# Nanobody substitutions against ribosomal protein uL14

The target was large ribosomal subunit protein uL14.

Target sequence: MKAINAKVTRALVQGSTLATCDNSGAKLIKIISIKKLKTTKKRMPAAGIGDLFLASVKKGKPEMRKQVVFAVLVRQRKEYRRPDGTRVKFEDNAAVILKDDKGNPKGTLLKGPVAKEAAARWPGVSKIASIII

Starting nanobody, numbered sequentially rather than by an antibody scheme: QVQLQESGGGLVQAGGSLRLSCVASGRTISGDLMVWFRQAPGKERKFVAAIMRSMIMYAESVKGRFTISRDNAKNTVHLQMNSLKPEDTAVYYCHSNSIRDNKAYWGKGTQVTVSS

In silico complex, binder last:
């Protein structure tokens, strides 16, 4: 699947907390480090839809708490623009927990929609998404 | 079960260097996510650096000064700490995440003290 060329506005900085939308056992996570994409500008590290980041699990099942996990952002409140002129925003910020840096989800189910930019970039997430917008 | 043992801490003057090691036993850690955290007195544990295969990530406060690396032959992860500052003073912990087996593994920590 081709990557979708959207201008995703990145608004979630390190230290931000957000909920998961999967059944991984993690409920609330805190962003601790964001894998930067190539950029020609120096900017504060921030995550947007489709970005991979490391997070600490703040709430969830006992076996998940205090773990450092990979996660990908699949919904964001901050509006962004798609190449066709469509503007998209979600009601919440939500992440999917991964087993690794290759995009393999830990959980088997996602609650709510997944932005198509995240699904296109991460096939493993696309496979368990119920609706892609 | 994975057991993690940190070493290499100590007292060093500001501007100095230390090399921390985390030796793992109980399983091979090649390919696992290995993370360094630090905890200053009275503060929460803070992320320092992480390595998984060739992927490396650093906290902003240590970029350019610290280098994480892995020696798979010795089942060891290293943290080379250069240009140390008093604010780097902390107990440094090695962590192997349990995403693969659903368990968190933490070492006992090694004290790093940077005097001004």
């Amino acid at each position: 699947m081709k990557a979708i060329n959207a201008k995703v506005t990145r608004a979630l900085v390190q230290g931000s907390t957000l909920a998961t939308c999967d059944n991984s056992g993690a409920k609330l996570i805190k962003i601790i480090s964001i894998k930067k994409l190539k950029t020609t500008k120096k900017r504060m590290p921030a995550a947007g839809i489709g970005d991979l980041f490391l997070a600490s699990v703040k709430k969830g099942k006992p076996e998940m708490r205090k773990q450092v996990v990979f996660a990908v952002l699949v919904r964001q409140r901050k509006e962004y623009r798609r190449p066709d002129g469509t503007r998209v925003k979600f009601e919440d910020n939500a992440a999917v927990i991964l087993k690794d840096d290759k995009g393999n989800p830990k959980g088997t189910l996602l609650k709510g929609p997944v932005a198509k930019e995240a699904a296109a970039r991460w096939p493993g997430v696309s496979k368990i998404a119920s609706i892609i917008i | 079960q994975v057991q993690l043992q940190e070493s290499g801490g100590g007292l060093v003057q500001a501007g100095g260097s230390l090399r921390l090691s985390c030796v793992a036993s109980g399983r091979t850690i090649s390919g696992d996510l290995m993370v360094w955290f630090r905890q200053a007195p009275g503060k929460e544990r803070k992320f320092v650096a992480a390595i998984m295969r060739s992927m490396i990530m650093y906290a902003e406060s240590v970029k350019g000064r610290f280098t994480i690396s892995r020696d798979n032959a010795k089942n060891t992860v290293h943290l080379q700490m250069n240009s140390l500052k008093p604010e780097d003073t902390a107990v440094y912990y090695c962590h192997s995440n349990s995403i693969r087996d659903n368990k968190a593994y933490w070492g006992k920590g090694t004290q790093v003290t940077v005097s001004s």

All structures and binding outcomes here are computed predictions, with no affinity measurements behind them.

## Trial 1: I99→V

I99→V in CDR3 left the modelled interface about as good as before. Isoleucine had rested against target K99, whereas the shorter valine made no lasting contact. Binder N97 gained a hydrogen bond to target Q67, which may have offset the loss. The starting design was kept.

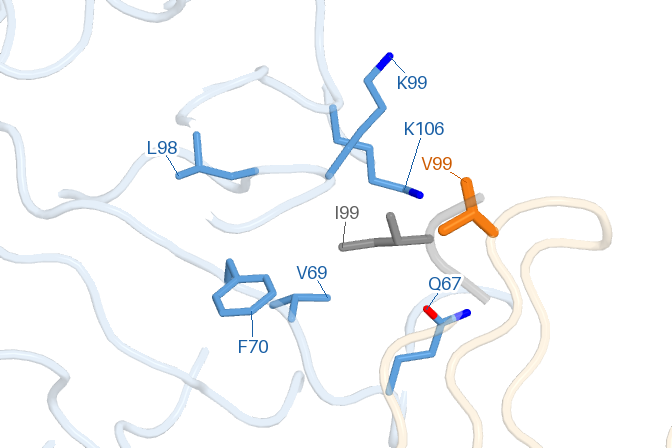
I99→V near target Q67, V69, K99 and K106, with the old side chain gray, the new one orange and target residues blue. Throughout, dashed lines are the polar contacts of just the one model drawn; the text counts only contacts that most of the models share.

## Trial 2: M52→I and S98→R

Together, M52→I in CDR2 and S98→R in CDR3 gave a comparable predicted binder. Residue 52 stayed hydrophobic and still met target F70, while trading target D100 for D101. Neither serine nor arginine at 98 engaged the target steadily. The pair was not carried forward.

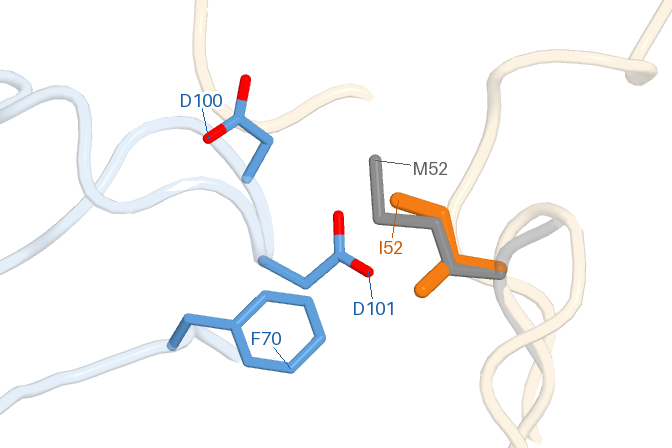
M52→I with target F70, D100 and D101.

## Trial 3: N97→S

With N97→S in CDR3, the modelled interface improved greatly. Both residues hydrogen-bonded to the backbone of target V68, but serine did so with less bulk, plausibly letting the nanobody sit closer. Binder L33 now reached target V69, binder R53 and S54 engaged target D101, and binder K63 no longer lay near the like-charged target K36. This became the best design so far.

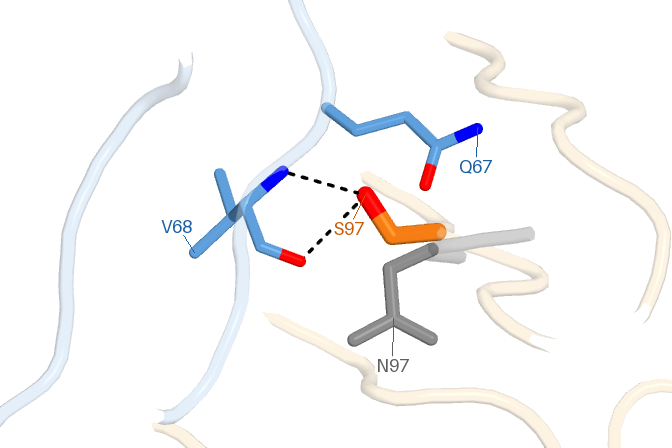
N97→S with target Q67 and V68.

## Trial 4: L33→F

L33→F in CDR1 made a far poorer predicted binder. Leucine had nestled against a hydrophobic patch formed by target L54, V68, V69 and F70. With phenylalanine, the nanobody could not be placed reliably, perhaps because the rigid ring fitted that space poorly. Leucine stayed.

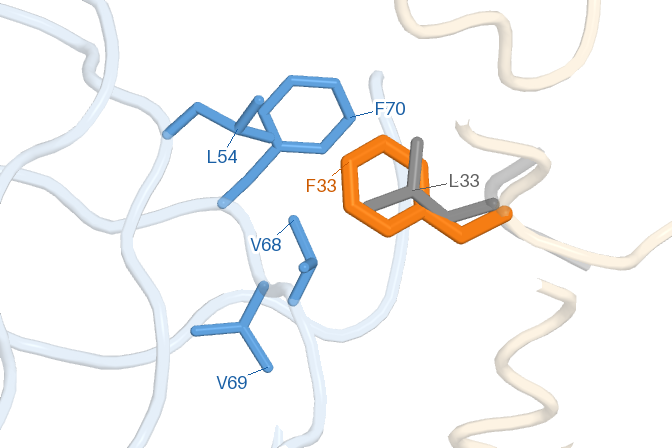
L33→F with target L54, V68, V69 and F70.

## Trial 5: L33→R and A50→P

When L33→R was combined with A50→P in CDR2, the modelled interface deteriorated sharply. The binding position became uncertain, and both were discarded. Arginine brought a charge to leucine's hydrophobic site, while proline could have distorted the backbone where alanine had grazed target L54. Either might have been responsible.

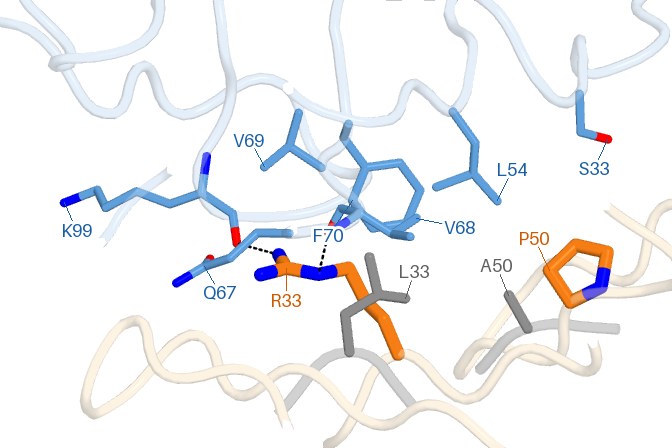
L33→R and A50→P near target S33, L54, V68 and F70.

## Trial 6: S97→L

S97→L yielded a much poorer predicted binder. Serine had hydrogen-bonded to the backbone of target V68; leucine, larger and without a hydroxyl, left no dependable model of the complex. The site probably had little room for a branched, nonpolar side chain, and serine was retained.

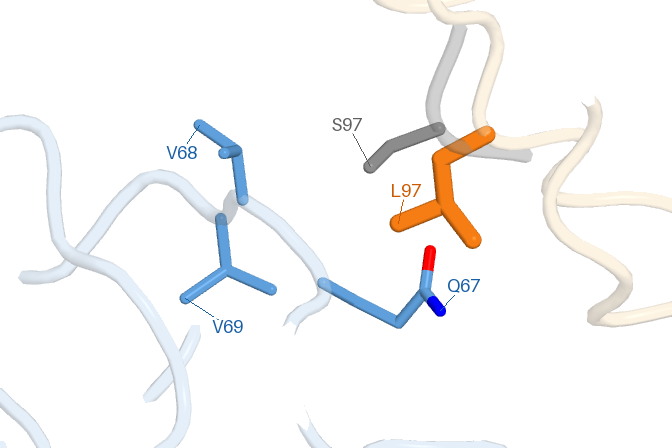
S97→L with target Q67, V68 and V69.

## Trial 7: I99→K

After I99→K, the modelled interface deteriorated badly. In the best design so far, isoleucine lay against target V69, K99 and K106, with a backbone hydrogen bond to K106. Lysine exchanged all this for a salt bridge to target D100, and binder L33 lost target L54 and V69. A positive charge probably sat poorly beside two target lysines, so the salt bridge did not compensate. The substitution was dropped.

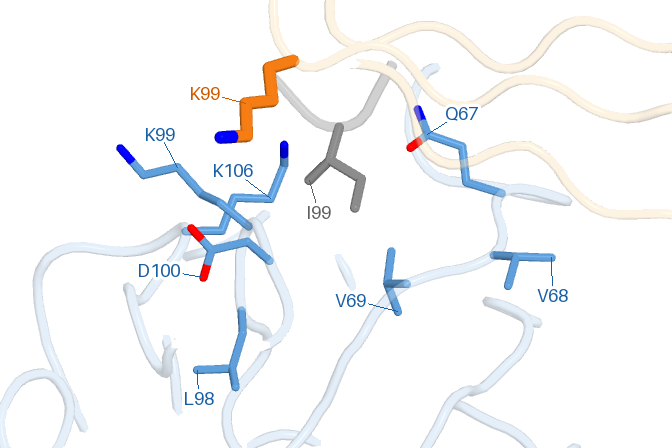
I99→K near target V69, K99, D100 and K106.

## Trial 8: I99→M

I99→M produced a better predicted binder. Methionine preserved isoleucine's contacts, including the backbone hydrogen bond to target K106, and also reached target Q67. Long, flexible and uncharged, it seemed suited to lying along the hydrocarbon parts of the target's lysines. Binder S98 gained a backbone hydrogen bond to target Q67, and binder M57 met target F53. M99 joined S97 in the best design so far.

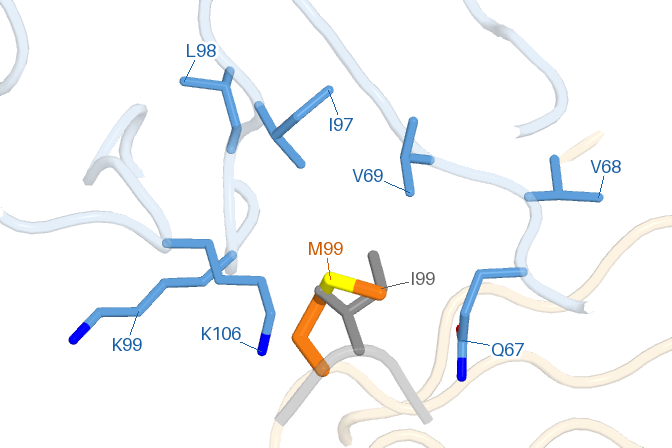
I99→M near target Q67, V69, K99 and K106.

## Trial 9: N102→G

N102→G in CDR3 made little difference to the modelled interface. Glycine gave up asparagine's contact with target E63 and its hydrogen bond to target K106, but kept the backbone hydrogen bond to target Q67. The main chain may therefore have mattered more than the side chain here. Asparagine remained.

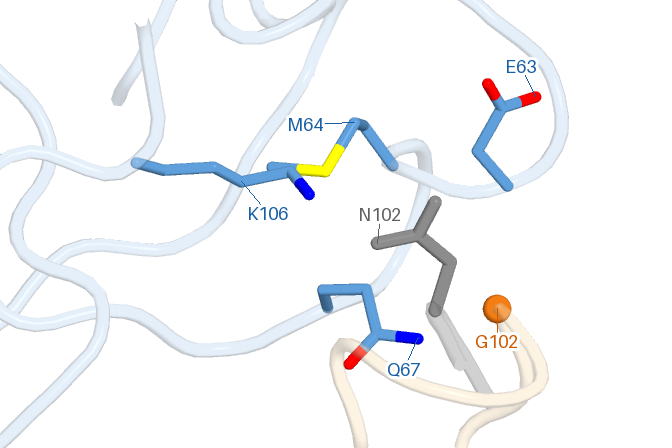
N102→G with target E63, M64, Q67 and K106.

## Trial 10: S97→Y and M99→E

The pairing of S97→Y with M99→E was a far poorer predicted binder. The nanobody shifted on the target, and both positions lost their contacts around target Q67–V69. Tyrosine instead met target Q14 and I32, while glutamate touched target I32, hydrogen-bonded to target S56 and formed a salt bridge with target K58. Bulk at 97, charge at 99 or both could have displaced the loop. Neither was kept.

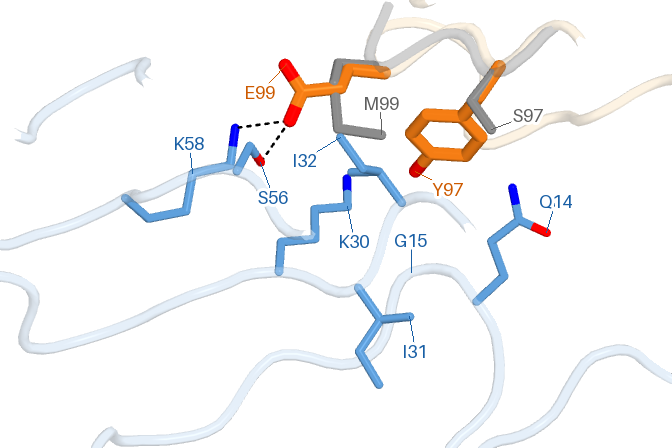
S97→Y and M99→E near target Q14, I32, S56 and K58, with the old binder laid onto the new pose.

## Trial 11: S97→Q and K103→G

With S97→Q and K103→G, both in CDR3, the modelled interface deteriorated severely. Glutamine still bonded to the backbone of target V68 but lacked serine's hydrogen bond to target Q67. Glycine lost the backbone hydrogen bond that lysine had made to that same residue. Binder L33 also withdrew from target L54 and V69. Crowding at 97 or a looser loop at 103 may have contributed, and the pair was set aside.

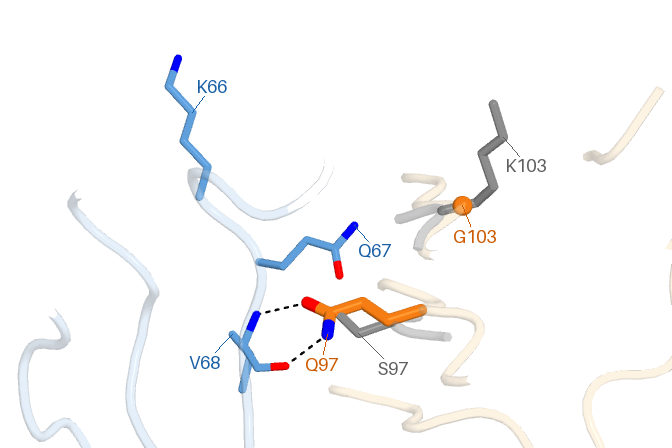
S97→Q and K103→G with target K66, Q67 and V68.

## Trial 12: S98→A

S98→A resulted in a much poorer predicted binder and was not adopted. The backbone hydrogen bond from position 98 to target Q67 disappeared, as did contacts of binder S97 with target V68 and binder M99 with target Q67. Alanine has the same backbone groups, so the contacts alone did not explain this. Serine may have helped shape the loop, although it had been replaceable in trial 2, before that bond formed.

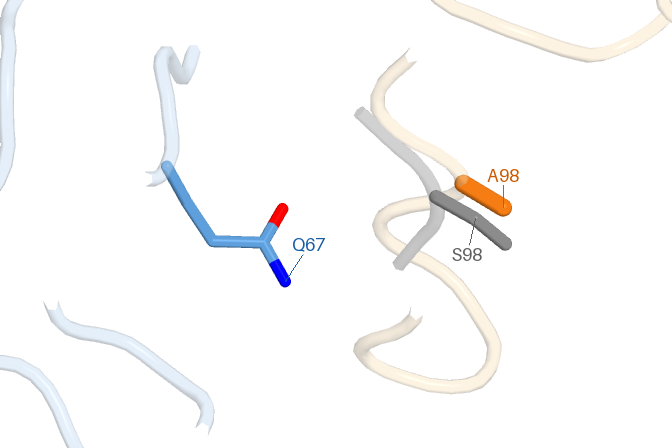
S98→A with target Q67.

## Trial 13: S97→L and S98→I

Under S97→L and S98→I, the modelled interface deteriorated drastically. Two serines that had hydrogen-bonded to target Q67 and V68 became bulky hydrophobic residues, and no trustworthy placement emerged. S97→L alone had done the same in trial 6, so the effect of isoleucine could not be judged. Both serines stayed.

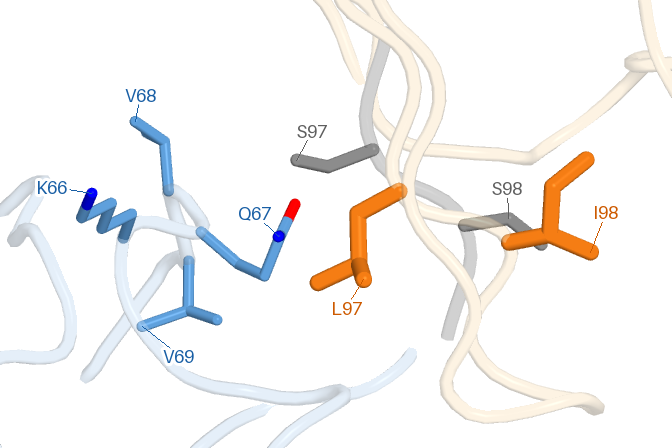
S97→L and S98→I with target K66, Q67, V68 and V69.

## Trial 14: R53→E

R53→E in CDR2 gave neither a better nor a poorer predicted binder. Arginine had leaned against target D101. Glutamate placed a like charge near that aspartate but formed a salt bridge with target K102, and the two effects may have cancelled. The best design so far was unchanged.

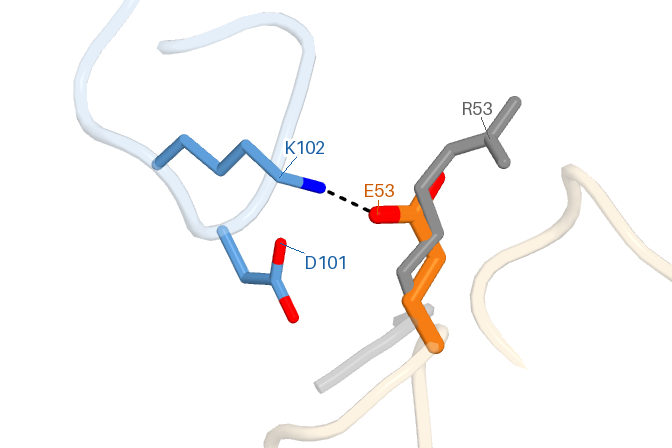
R53→E with target D101 and K102.

## Trial 15: L33→F

L33→F, now in a design carrying M99, made a far poorer predicted binder. Leucine's contacts with target L54, V68, V69 and F70 gave way to an uncertain placement, as in trial 4. This reinforced the inference that the patch needed a particular shape as well as hydrophobicity. Leucine was kept.

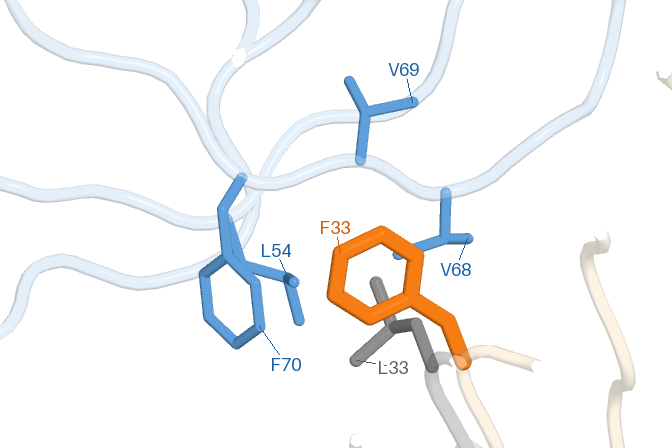
L33→F beside target L54, V68, V69 and F70.

## Trial 16: R53→G and I56→T

The modelled interface changed with R53→G and I56→T in CDR2, and it improved. Glycine only brushed target D101, where arginine had made fuller contact, and threonine kept isoleucine's backbone hydrogen bond to target K35. Binder M52 gained target K99 and binder N102 gained target M64, while framework F37 lost target V68. The loop may have settled more comfortably, but neither substitution could be credited alone. Both entered the best design so far.

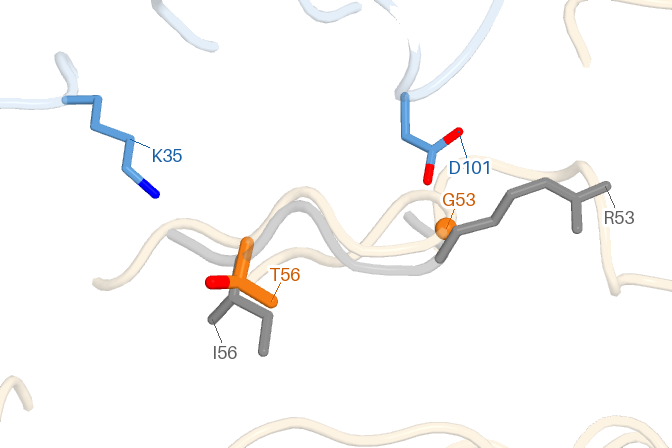
R53→G and I56→T with target K35 and D101.

## Trial 17: S54→D

S54→D in CDR2 left the modelled interface roughly level. Aspartate kept the backbone hydrogen bond to target D101, but replaced serine's side-chain bond with a nearby like charge. The contacts did not show why this cost so little. Serine was retained.

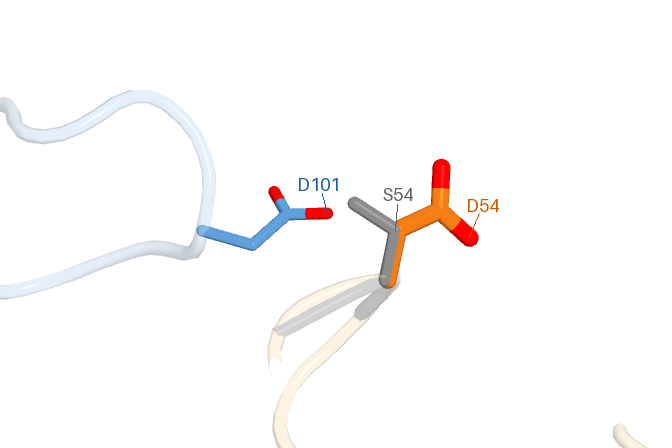
S54→D with target D101.

## The design with N97→S, I99→M, R53→G and I56→T

The best design overall came from trial 16. It was a far better predicted binder than the start, with a confidently modelled interface.

Final sequence: QVQLQESGGGLVQAGGSLRLSCVASGRTISGDLMVWFRQAPGKERKFVAAIMGSMTMYAESVKGRFTISRDNAKNTVHLQMNSLKPEDTAVYYCHSSSMRDNKAYWGKGTQVTVSS

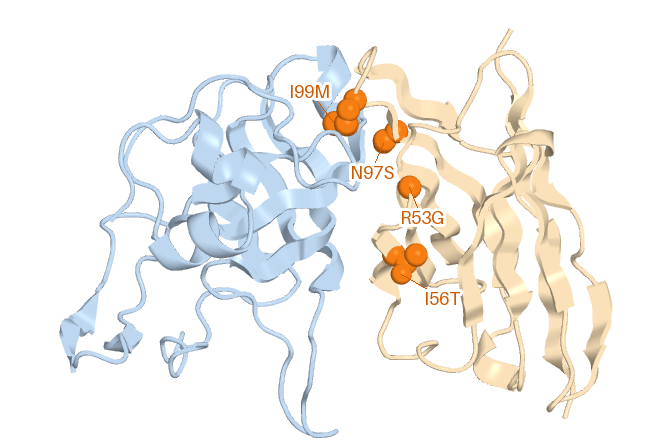
The final complex, with the target pale blue, the binder pale orange and side chains that differ from the start as orange spheres.

## What the predictions favor against uL14

The predictions favored hydrophobic cover over target L54 and V68–F70, with leucine at binder position 33. Binder V35, F47, M52, M55 and M57 extended that cover across the neighbouring surface, though most were never varied.

In CDR3, they favored a small hydrogen-bonding serine at 97, facing target Q67 and V68, and serine beside it at 98. The backbones of binder residues 98, 102 and 103 also held target Q67. Position 99 did best with a long, uncharged methionine against target V69, K99 and K106. Binder positions 53, 54 and 102 were more tolerant, and G53 with T56 was favored as a pair.

The predictions argued against phenylalanine at binder position 33, larger side chains at 97, alanine at 98 and lysine at 99. New salt bridges did not make up for losing the close fit along target Q67–F70.